The binder covers a mostly acidic surface of an abasic site processing protein from Actinomycetes, where helices, strands and loops come together and a few nonpolar side chains lie among the charges. The starting design is a 93-residue minibinder, and every mutation is made in it or its descendants. All structures and binding effects described here are inferred by computation, not observed in experiments.

Target sequence: MCGRFAMNKETDDLILEFVARGGDPQQWRPSYSVAPTDSAPIIRERMHTSEGETDSGADEGADAAQGSGAEAIRELELAAWGLKPAWAKPGGPAPINARLESVATNGMFRSAFASHRCIVPMTGYYEWQQQADGKQPYFIHADTDLLAAAGLYSARRVNDEWKVTFTIITREARDASGDVHERMPVFLTPDLWDRWLDPTPIAAKDAALAALDRSSLAVARSITTYPVARAVNNSRTLDPADPTLIAPVSLPL

Starting binder: MTPEERRLSELVDRFIERARRTRDELLRAQISEESVELVAEMLARRGYTVRKKPVYPEQERYTPFVAVNRELGEAVYVERRNGKYFIRYLPLR

This is the structural model for those sequences.
Amino acid sequence: MCGRFAMNKETDDLILEFVARGGDPQQWRPSYSVAPTDSAPIIRERMHTSEGETDSGADEGADAAQGSGAEAIRELELAAWGLKPAWAKPGGPAPINARLESVATNGMFRSAFASHRCIVPMTGYYEWQQQADGKQPYFIHADTDLLAAAGLYSARRVNDEWKVTFTIITREARDASGDVHERMPVFLTPDLWDRWLDPTPIAAKDAALAALDRSSLAVARSITTYPVARAVNNSRTLDPADPTLIAPVSLPL
Amino acid sequence: MTPEERRLSELVDRFIERARRTRDELLRAQISEESVELVAEMLARRGYTVRKKPVYPEQERYTPFVAVNRELGEAVYVERRNGKYFIRYLPLR
Repeated sequence: MCGRFAMNKETDDLILEFVARGGDPQQWRPSYSVAPTDSAPIIRERMHTSEGETDSGADEGADAAQGSGAEAIRELELAAWGLKPAWAKPGGPAPINARLESVATNGMFRSAFASHRCIVPMTGYYEWQQQADGKQPYFIHADTDLLAAAGLYSARRVNDEWKVTFTIITREARDASGDVHERMPVFLTPDLWDRWLDPTPIAAKDAALAALDRSSLAVARSITTYPVARAVNNSRTLDPADPTLIAPVSLPL
Repeated sequence: MTPEERRLSELVDRFIERARRTRDELLRAQISEESVELVAEMLARRGYTVRKKPVYPEQERYTPFVAVNRELGEAVYVERRNGKYFIRYLPLR
């Protein structure tokens, strides 16, 4: 289960990387330990309707302010890790992962897969191997500055406040990630961001699943891993601002 | 500077002034494909650091570049959308 990641980027860095409209950046603090129930930045797109007013600047001489000028706008915002669908009863499950193998058909996820897709940015993620003297954490990352995990979100009203929650799509791990653990997040190559984030309901689910599979395999080939200190194991006692949490350590031969 | 370049420069200045004043992230100004690199140069001369982004010609939407000015707390970018190119604005925090 992929249940811990690092996201050590500031809001502005995410805005510039994804070319996303900013949310409330004052609430995000870069973290080396995002755990279930924590809030983290996600990228999603929603349709916005411009009421007729634009200044096109007439390089072509055309005014674009006609009728229902709806467009998908990319937004950065904070969401809690653990998907709570709008129809779910209080106290029900809040899954942190959705399996790619069933995400398009599973009753918990199929509606969000069709219309409520997001990106979960991360610096890298942690997985554990059992060893004779305890669980050994590894940090899993790519040479790129940032990984983009495919996610699903839900927005629901709770006590007159909007709450946004998310889950991360996972798959059978490949390459270096598979040497550490059997599951990995489905990571997106940048050429898929626009299509994945499109708020229009997916018509061709099989094509979308195939694109996710190919993207995740391509990213998996660039992933590397290294062991980190076991301070990572207890999310309640560590300091999530401590950059040494992702520092490599040497293991005994 | 050609008359076309002067008109484009004035368009860029008007767009930035309006976007900065309103902070309207939906605001856009259409430009031609041929103007994209010239707009990037104009922004560089105005103190923005231009960052080129990957281009995906098979897609209907992508961003050729983002021009960043951290001192002013803003970025200006060009977006290709449905065969057209637009100047857009991103306030930074």

## Design 1: Y56→A

The binder's loop residue Y56 rests against the target's P190 and D191. With Y56→A, the design is a better predicted binder, and the mutation is kept. Alanine only grazes D191, but the binder shifts and its E25 forms a hydrogen bond with the target's H48. The benefit may come from this repositioning.

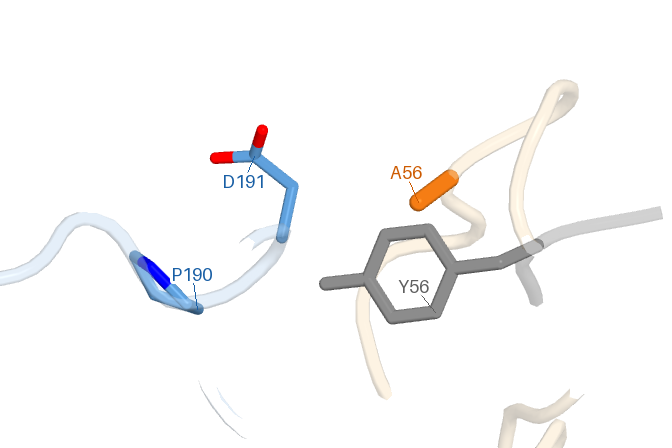
Y56→A beside the target's P190 and D191, with the old side chain gray, the new one orange and target residues blue. Only one of the repeated predictions is pictured each time, with dashes for its possible hydrogen bonds; the text follows the consensus of the predictions, so the two can differ.

## Design 2: Q30→R

Q30→R changes a loop residue with no lasting target contact. The result is a poorer predicted binder. Arginine finds no partner either, while the binder moves and loses its link to the target's H48, so the effect is probably indirect.

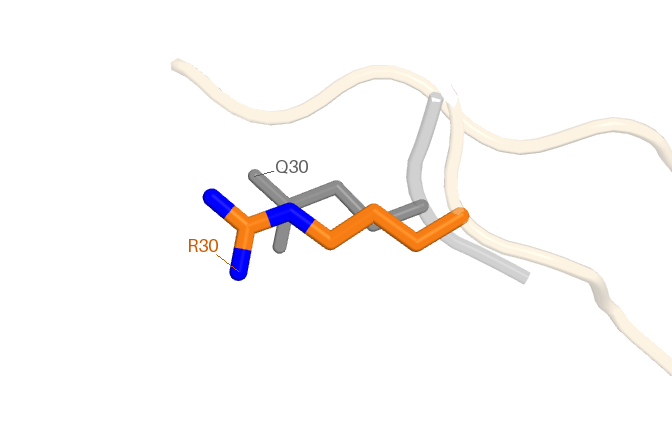
Q30→R, with no target residue near enough to be drawn.

## Design 3: R14→M and R70→M

R14, in the first helix, has no steady partner, whereas loop residue R70 forms salt bridges with the target's D12 and D13. Changing both to methionine gives a much poorer predicted binder. M14 makes no lasting contact, and M70 merely brushes the target's L16. Leaving two aspartates without their positive partner is the likely cost, though the mutations are not separated.

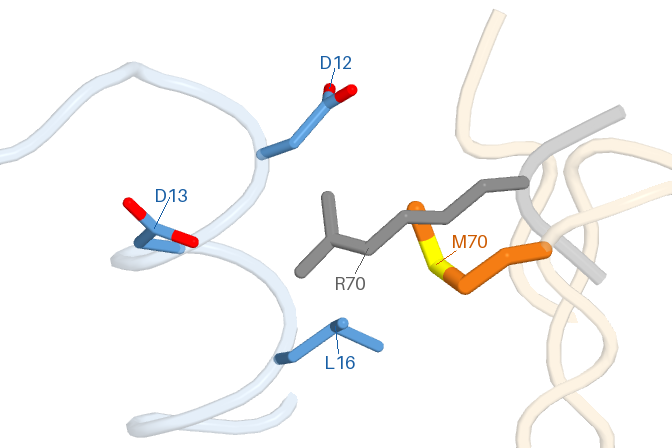
R70→M near the target's D12, D13 and L16.

## Design 4: Q59→N and L90→V

Loop residue Q59 hydrogen-bonds to the backbone of the target's D191, and L90, in the fourth strand, lies against the target's I15, V19 and R21. Q59→N with L90→V is a far poorer predicted binder. Asparagine keeps the hydrogen bond, but valine scarcely reaches the target's V19 and A20. Lost nonpolar packing is a plausible cause, although either shortened side chain could contribute.

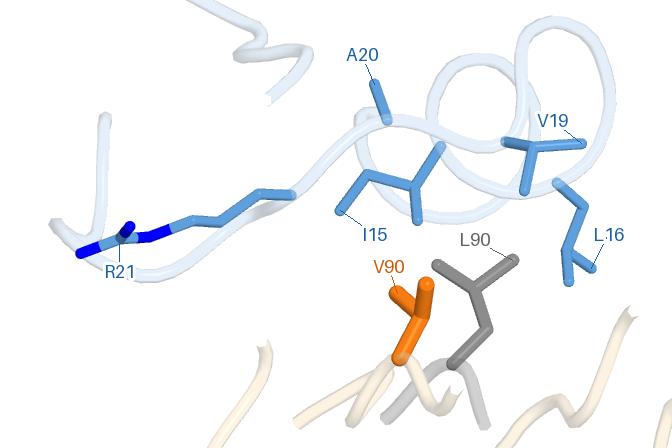
L90→V facing the target's I15, L16, V19, A20 and R21.

## Design 5: R18→K

R18, in the first helix, hydrogen-bonds to the backbone of the target's A65. R18→K makes a poorer predicted binder. Lysine lies against the target's D55 instead, and the binder's Y89 loses a backbone hydrogen bond with the target's R21. In this setting, keeping the charge apparently does not make up for the lost bonds.

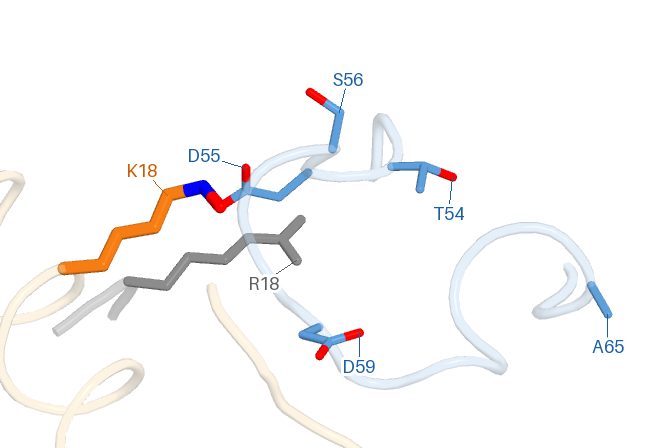
R18→K near the target's D55 and A65.

## Design 6: L26→Y

Loop residue L26 nestles among the target's H48, T49, S50, E71 and I73. Introducing L26→Y yields a poorer predicted binder. Of those neighbors, tyrosine keeps only H48 and I73, and the binder shifts. The large, flat ring probably fits this niche less well than leucine.

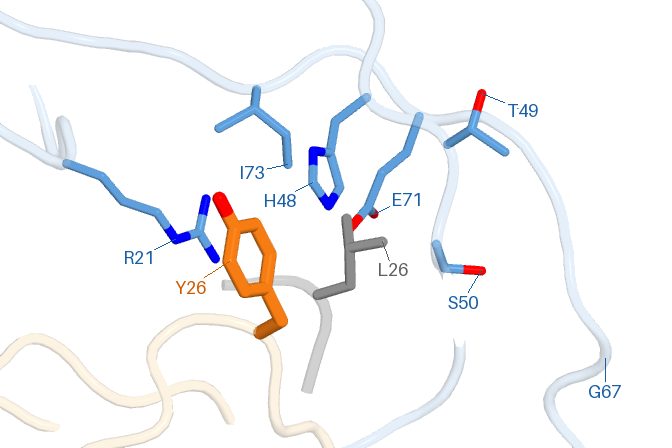
L26→Y among the target's H48, T49, S50, E71 and I73.

## Design 7: K53→R and V68→S

Loop residue K53 hydrogen-bonds to the backbone of the target's E17, and V68, in the second strand, touches the target's L16. Together, K53→R and V68→S make a better predicted binder, which becomes the best design so far. Arginine keeps the bond and adds contact with the target's V19, while serine still touches L16. The binder shifts, and its R51 gains a salt bridge with the target's E17. This fuller grip may explain the gain, but neither mutation can be credited alone.

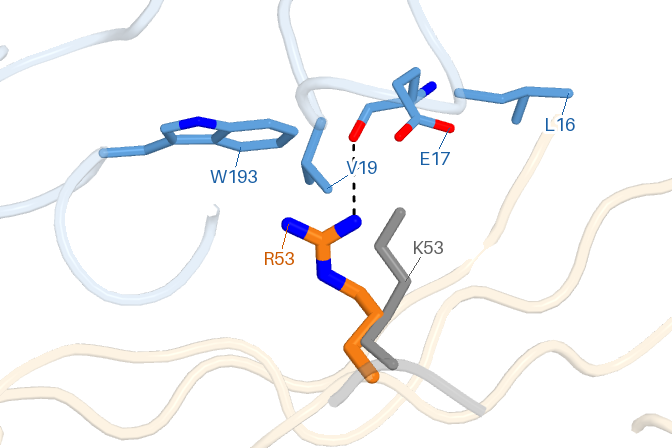
K53→R beside the target's L16, E17, V19 and W193.

## Design 8: L11→K and E79→D

L11, in the first helix, touches the target's G61, and E79, in the third strand, sits near the like-charged target residue E71. L11→K with E79→D is a comparable predicted binder and is not kept. Lysine forms a salt bridge with the target's D63, but aspartate remains near E71. A new ion pair may bring little when it must compete with water.

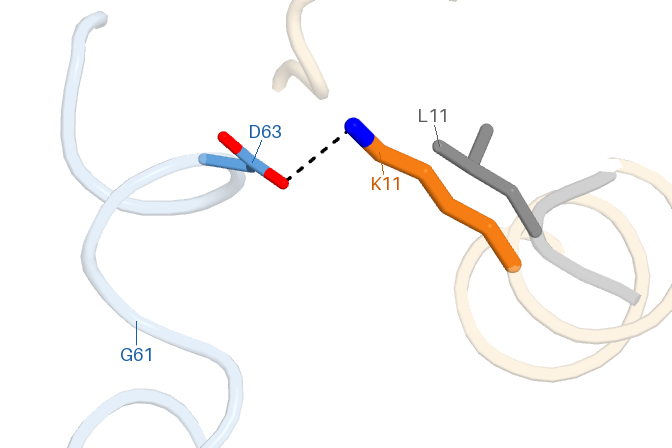
L11→K near the target's G61 and D63.

## Design 9: R53→F and F86→H

R53 engages the target's E17 backbone and V19, while F86, in the fourth strand, contacts the target's D63. With R53→F and F86→H, the design is a poorer predicted binder. Phenylalanine still touches V19 but cannot donate a side-chain hydrogen bond, and histidine has no steady partner. Either loss could be responsible.

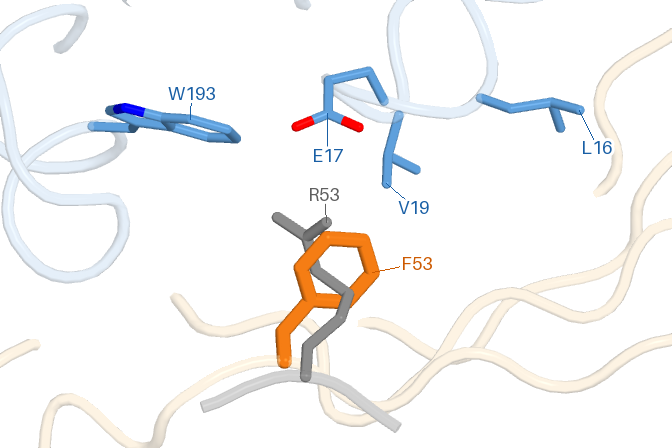
R53→F beside the target's L16, E17 and V19.

## Design 10: R28→E

R28→E reverses the charge of a loop residue in light contact with the target's D63, A64 and E71. A much poorer predicted binder results. Glutamate sits close to E71, and the binder's nearby L26 loses contact with the target's E71 and I73. Repulsion probably unsettles the loop, suggesting that charge matters even where contact is slight.

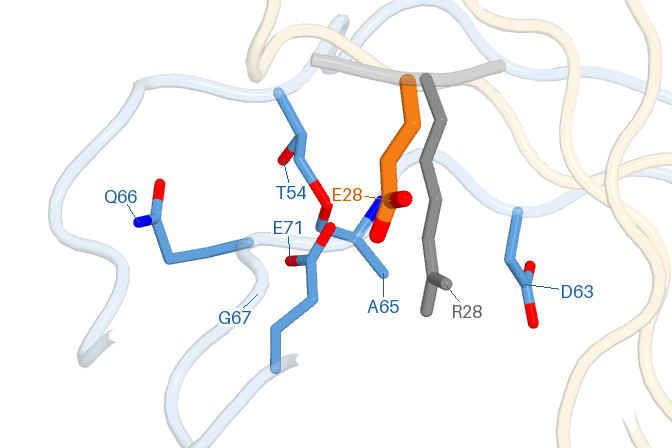
R28→E near the target's D63, A65 and E71.

## Design 11: S68→A and Y77→W

S68 touches the target's L16, and Y77, in the third strand, touches the target's V19. The combination of S68→A and Y77→W is a far poorer predicted binder. Both contacts survive, although hydrogen bonds to the target's H48 and R21 disappear elsewhere. The contacts do not clearly explain so large a drop.

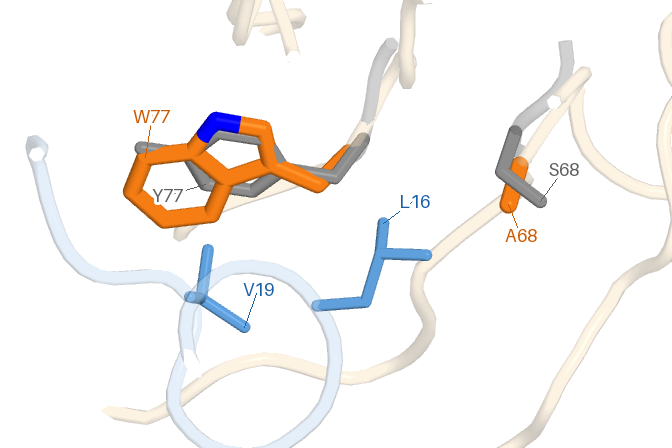
S68→A and Y77→W against the target's L16 and V19.

## Design 12: L11→S and R88→Y

L11 lies against the target's G61, and R88, in the fourth strand, forms a salt bridge with the target's E71. L11→S with R88→Y gives a much poorer predicted binder. Serine has no stable contact, tyrosine leans on the target's R21, and the binder shifts. Since position 11 tolerates lysine in design 8, the lost salt bridge is the likelier cause, though it is not isolated.

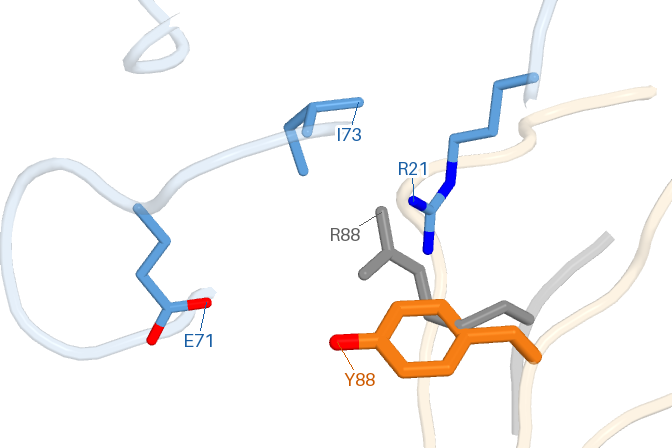
R88→Y near the target's R21, E71 and I73.

## Design 13: L11→F

L11→F alone replaces the leucine touching the target's G61. This is an essentially equivalent predicted binder, so leucine stays. Phenylalanine makes no steady target contact, which suggests that the G61 contact contributes little.

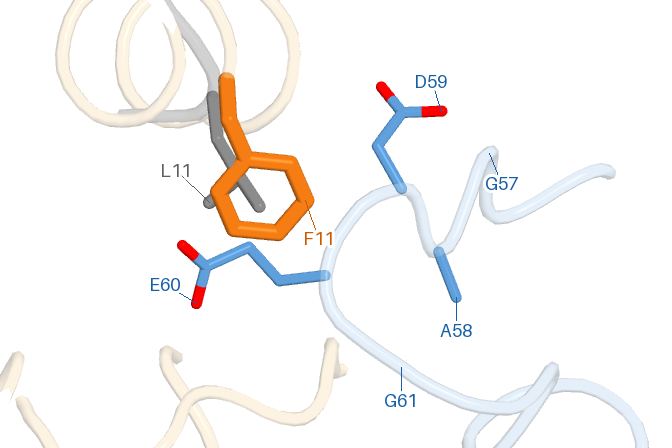
L11→F beside the target's loop from G57 to G61.

## Design 14: R18→K and A56→Y

In the best design so far, R18 has no lasting partner and A56 only grazes the target's D191. Combining R18→K with A56→Y produces a better predicted binder, and both are kept. Lysine forms a salt bridge with the target's D63, and tyrosine rests against D191.

Either could contribute, although each residue was disfavored earlier. The binder has shifted since then, and R18 no longer has a backbone hydrogen bond to give up. A side chain's value seems to depend on the rest of the design.

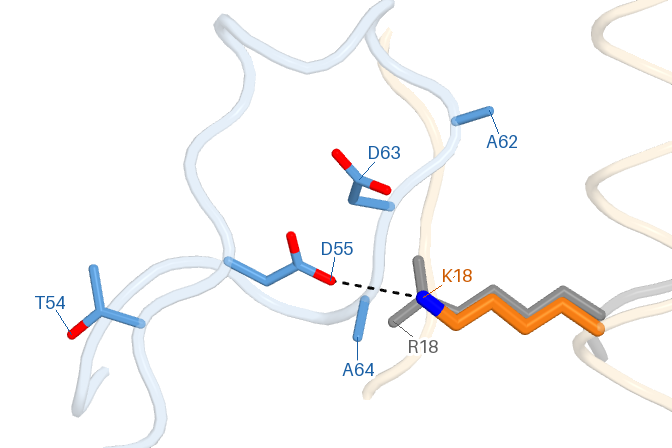
R18→K near the target's D55, A62, D63 and A64.

## Design 15: R7→Y

R7→Y alters a first-helix residue with no steady target contact. The design is neither a better nor a poorer predicted binder, and arginine stays. Tyrosine also finds no partner, consistent with a position outside the interface.

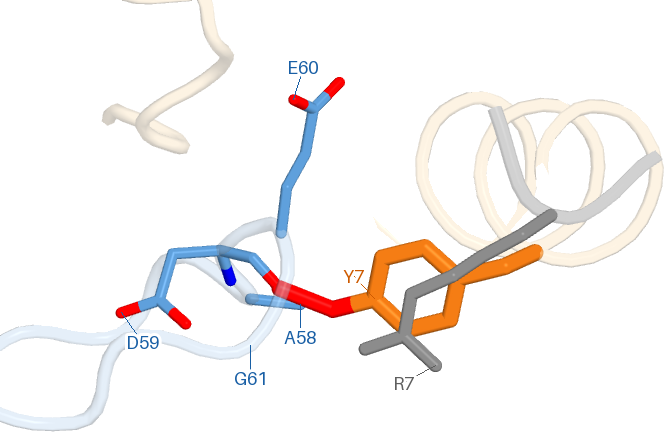
R7→Y with the target's loop from A58 to G61.

## Design 16: E25→K

Loop residue E25 touches the target's R21, hydrogen-bonds to its H48 and lies near its like-charged E75. E25→K gives a similar predicted binder and is not kept. Lysine gives up H48 but touches the target's G22 and I73 and makes a backbone hydrogen bond with R21. Gains and losses may balance. The H48 bond, lost in many poorer designs, therefore appears replaceable.

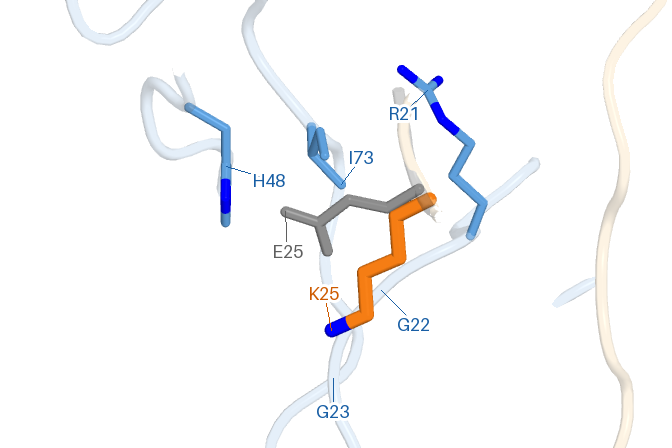
E25→K among the target's R21, G22, H48 and I73.

## What the target asks of a binder

Design 14 is the best overall and a far better predicted binder than the start, with a confidently modelled interface. It carries R18→K, K53→R and V68→S, with Y56 restored.

Final binder: MTPEERRLSELVDRFIEKARRTRDELLRAQISEESVELVAEMLARRGYTVRKRPVYPEQERYTPFVASNRELGEAVYVERRNGKYFIRYLPLR

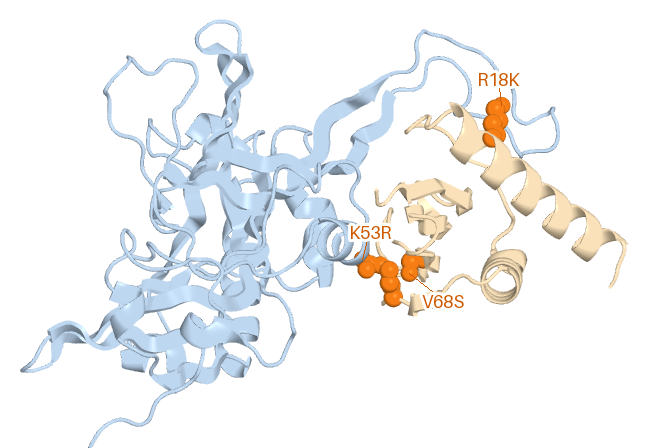
The final complex, with the target pale blue, the binder pale orange and side chains that differ from the start as orange spheres.

The predictions favor positive side chains facing the target's acidic groups. The binder's R28, R81 and R88 surround the target's E71. Its R70 pairs with the target's D12 and D13, R51 with E17, K18 with D63, and R61 with E45 and D194. Hydrogen-bond donors at binder positions 53 and 59 meet the target backbone at E17 and D191.

Between these polar contacts, the predictions favor well-fitted packing: binder L26 by the target's I73, and Y77, L90 and L92 across the target's I15, L16 and V19. R51, R61, R81 and L92 are never mutated, so their roles rest on the modelled structure alone. Binder positions 7, 11 and 25 tolerate some variation, while preferences at 18 and 56 appear to depend on context.

The clearest changes to avoid are a negative charge at binder position 28 and tyrosine at 26. Paired mutations also argue, less directly, against removing the charge at 70 or 88, shortening L90, losing the donor at 53 or enlarging Y77.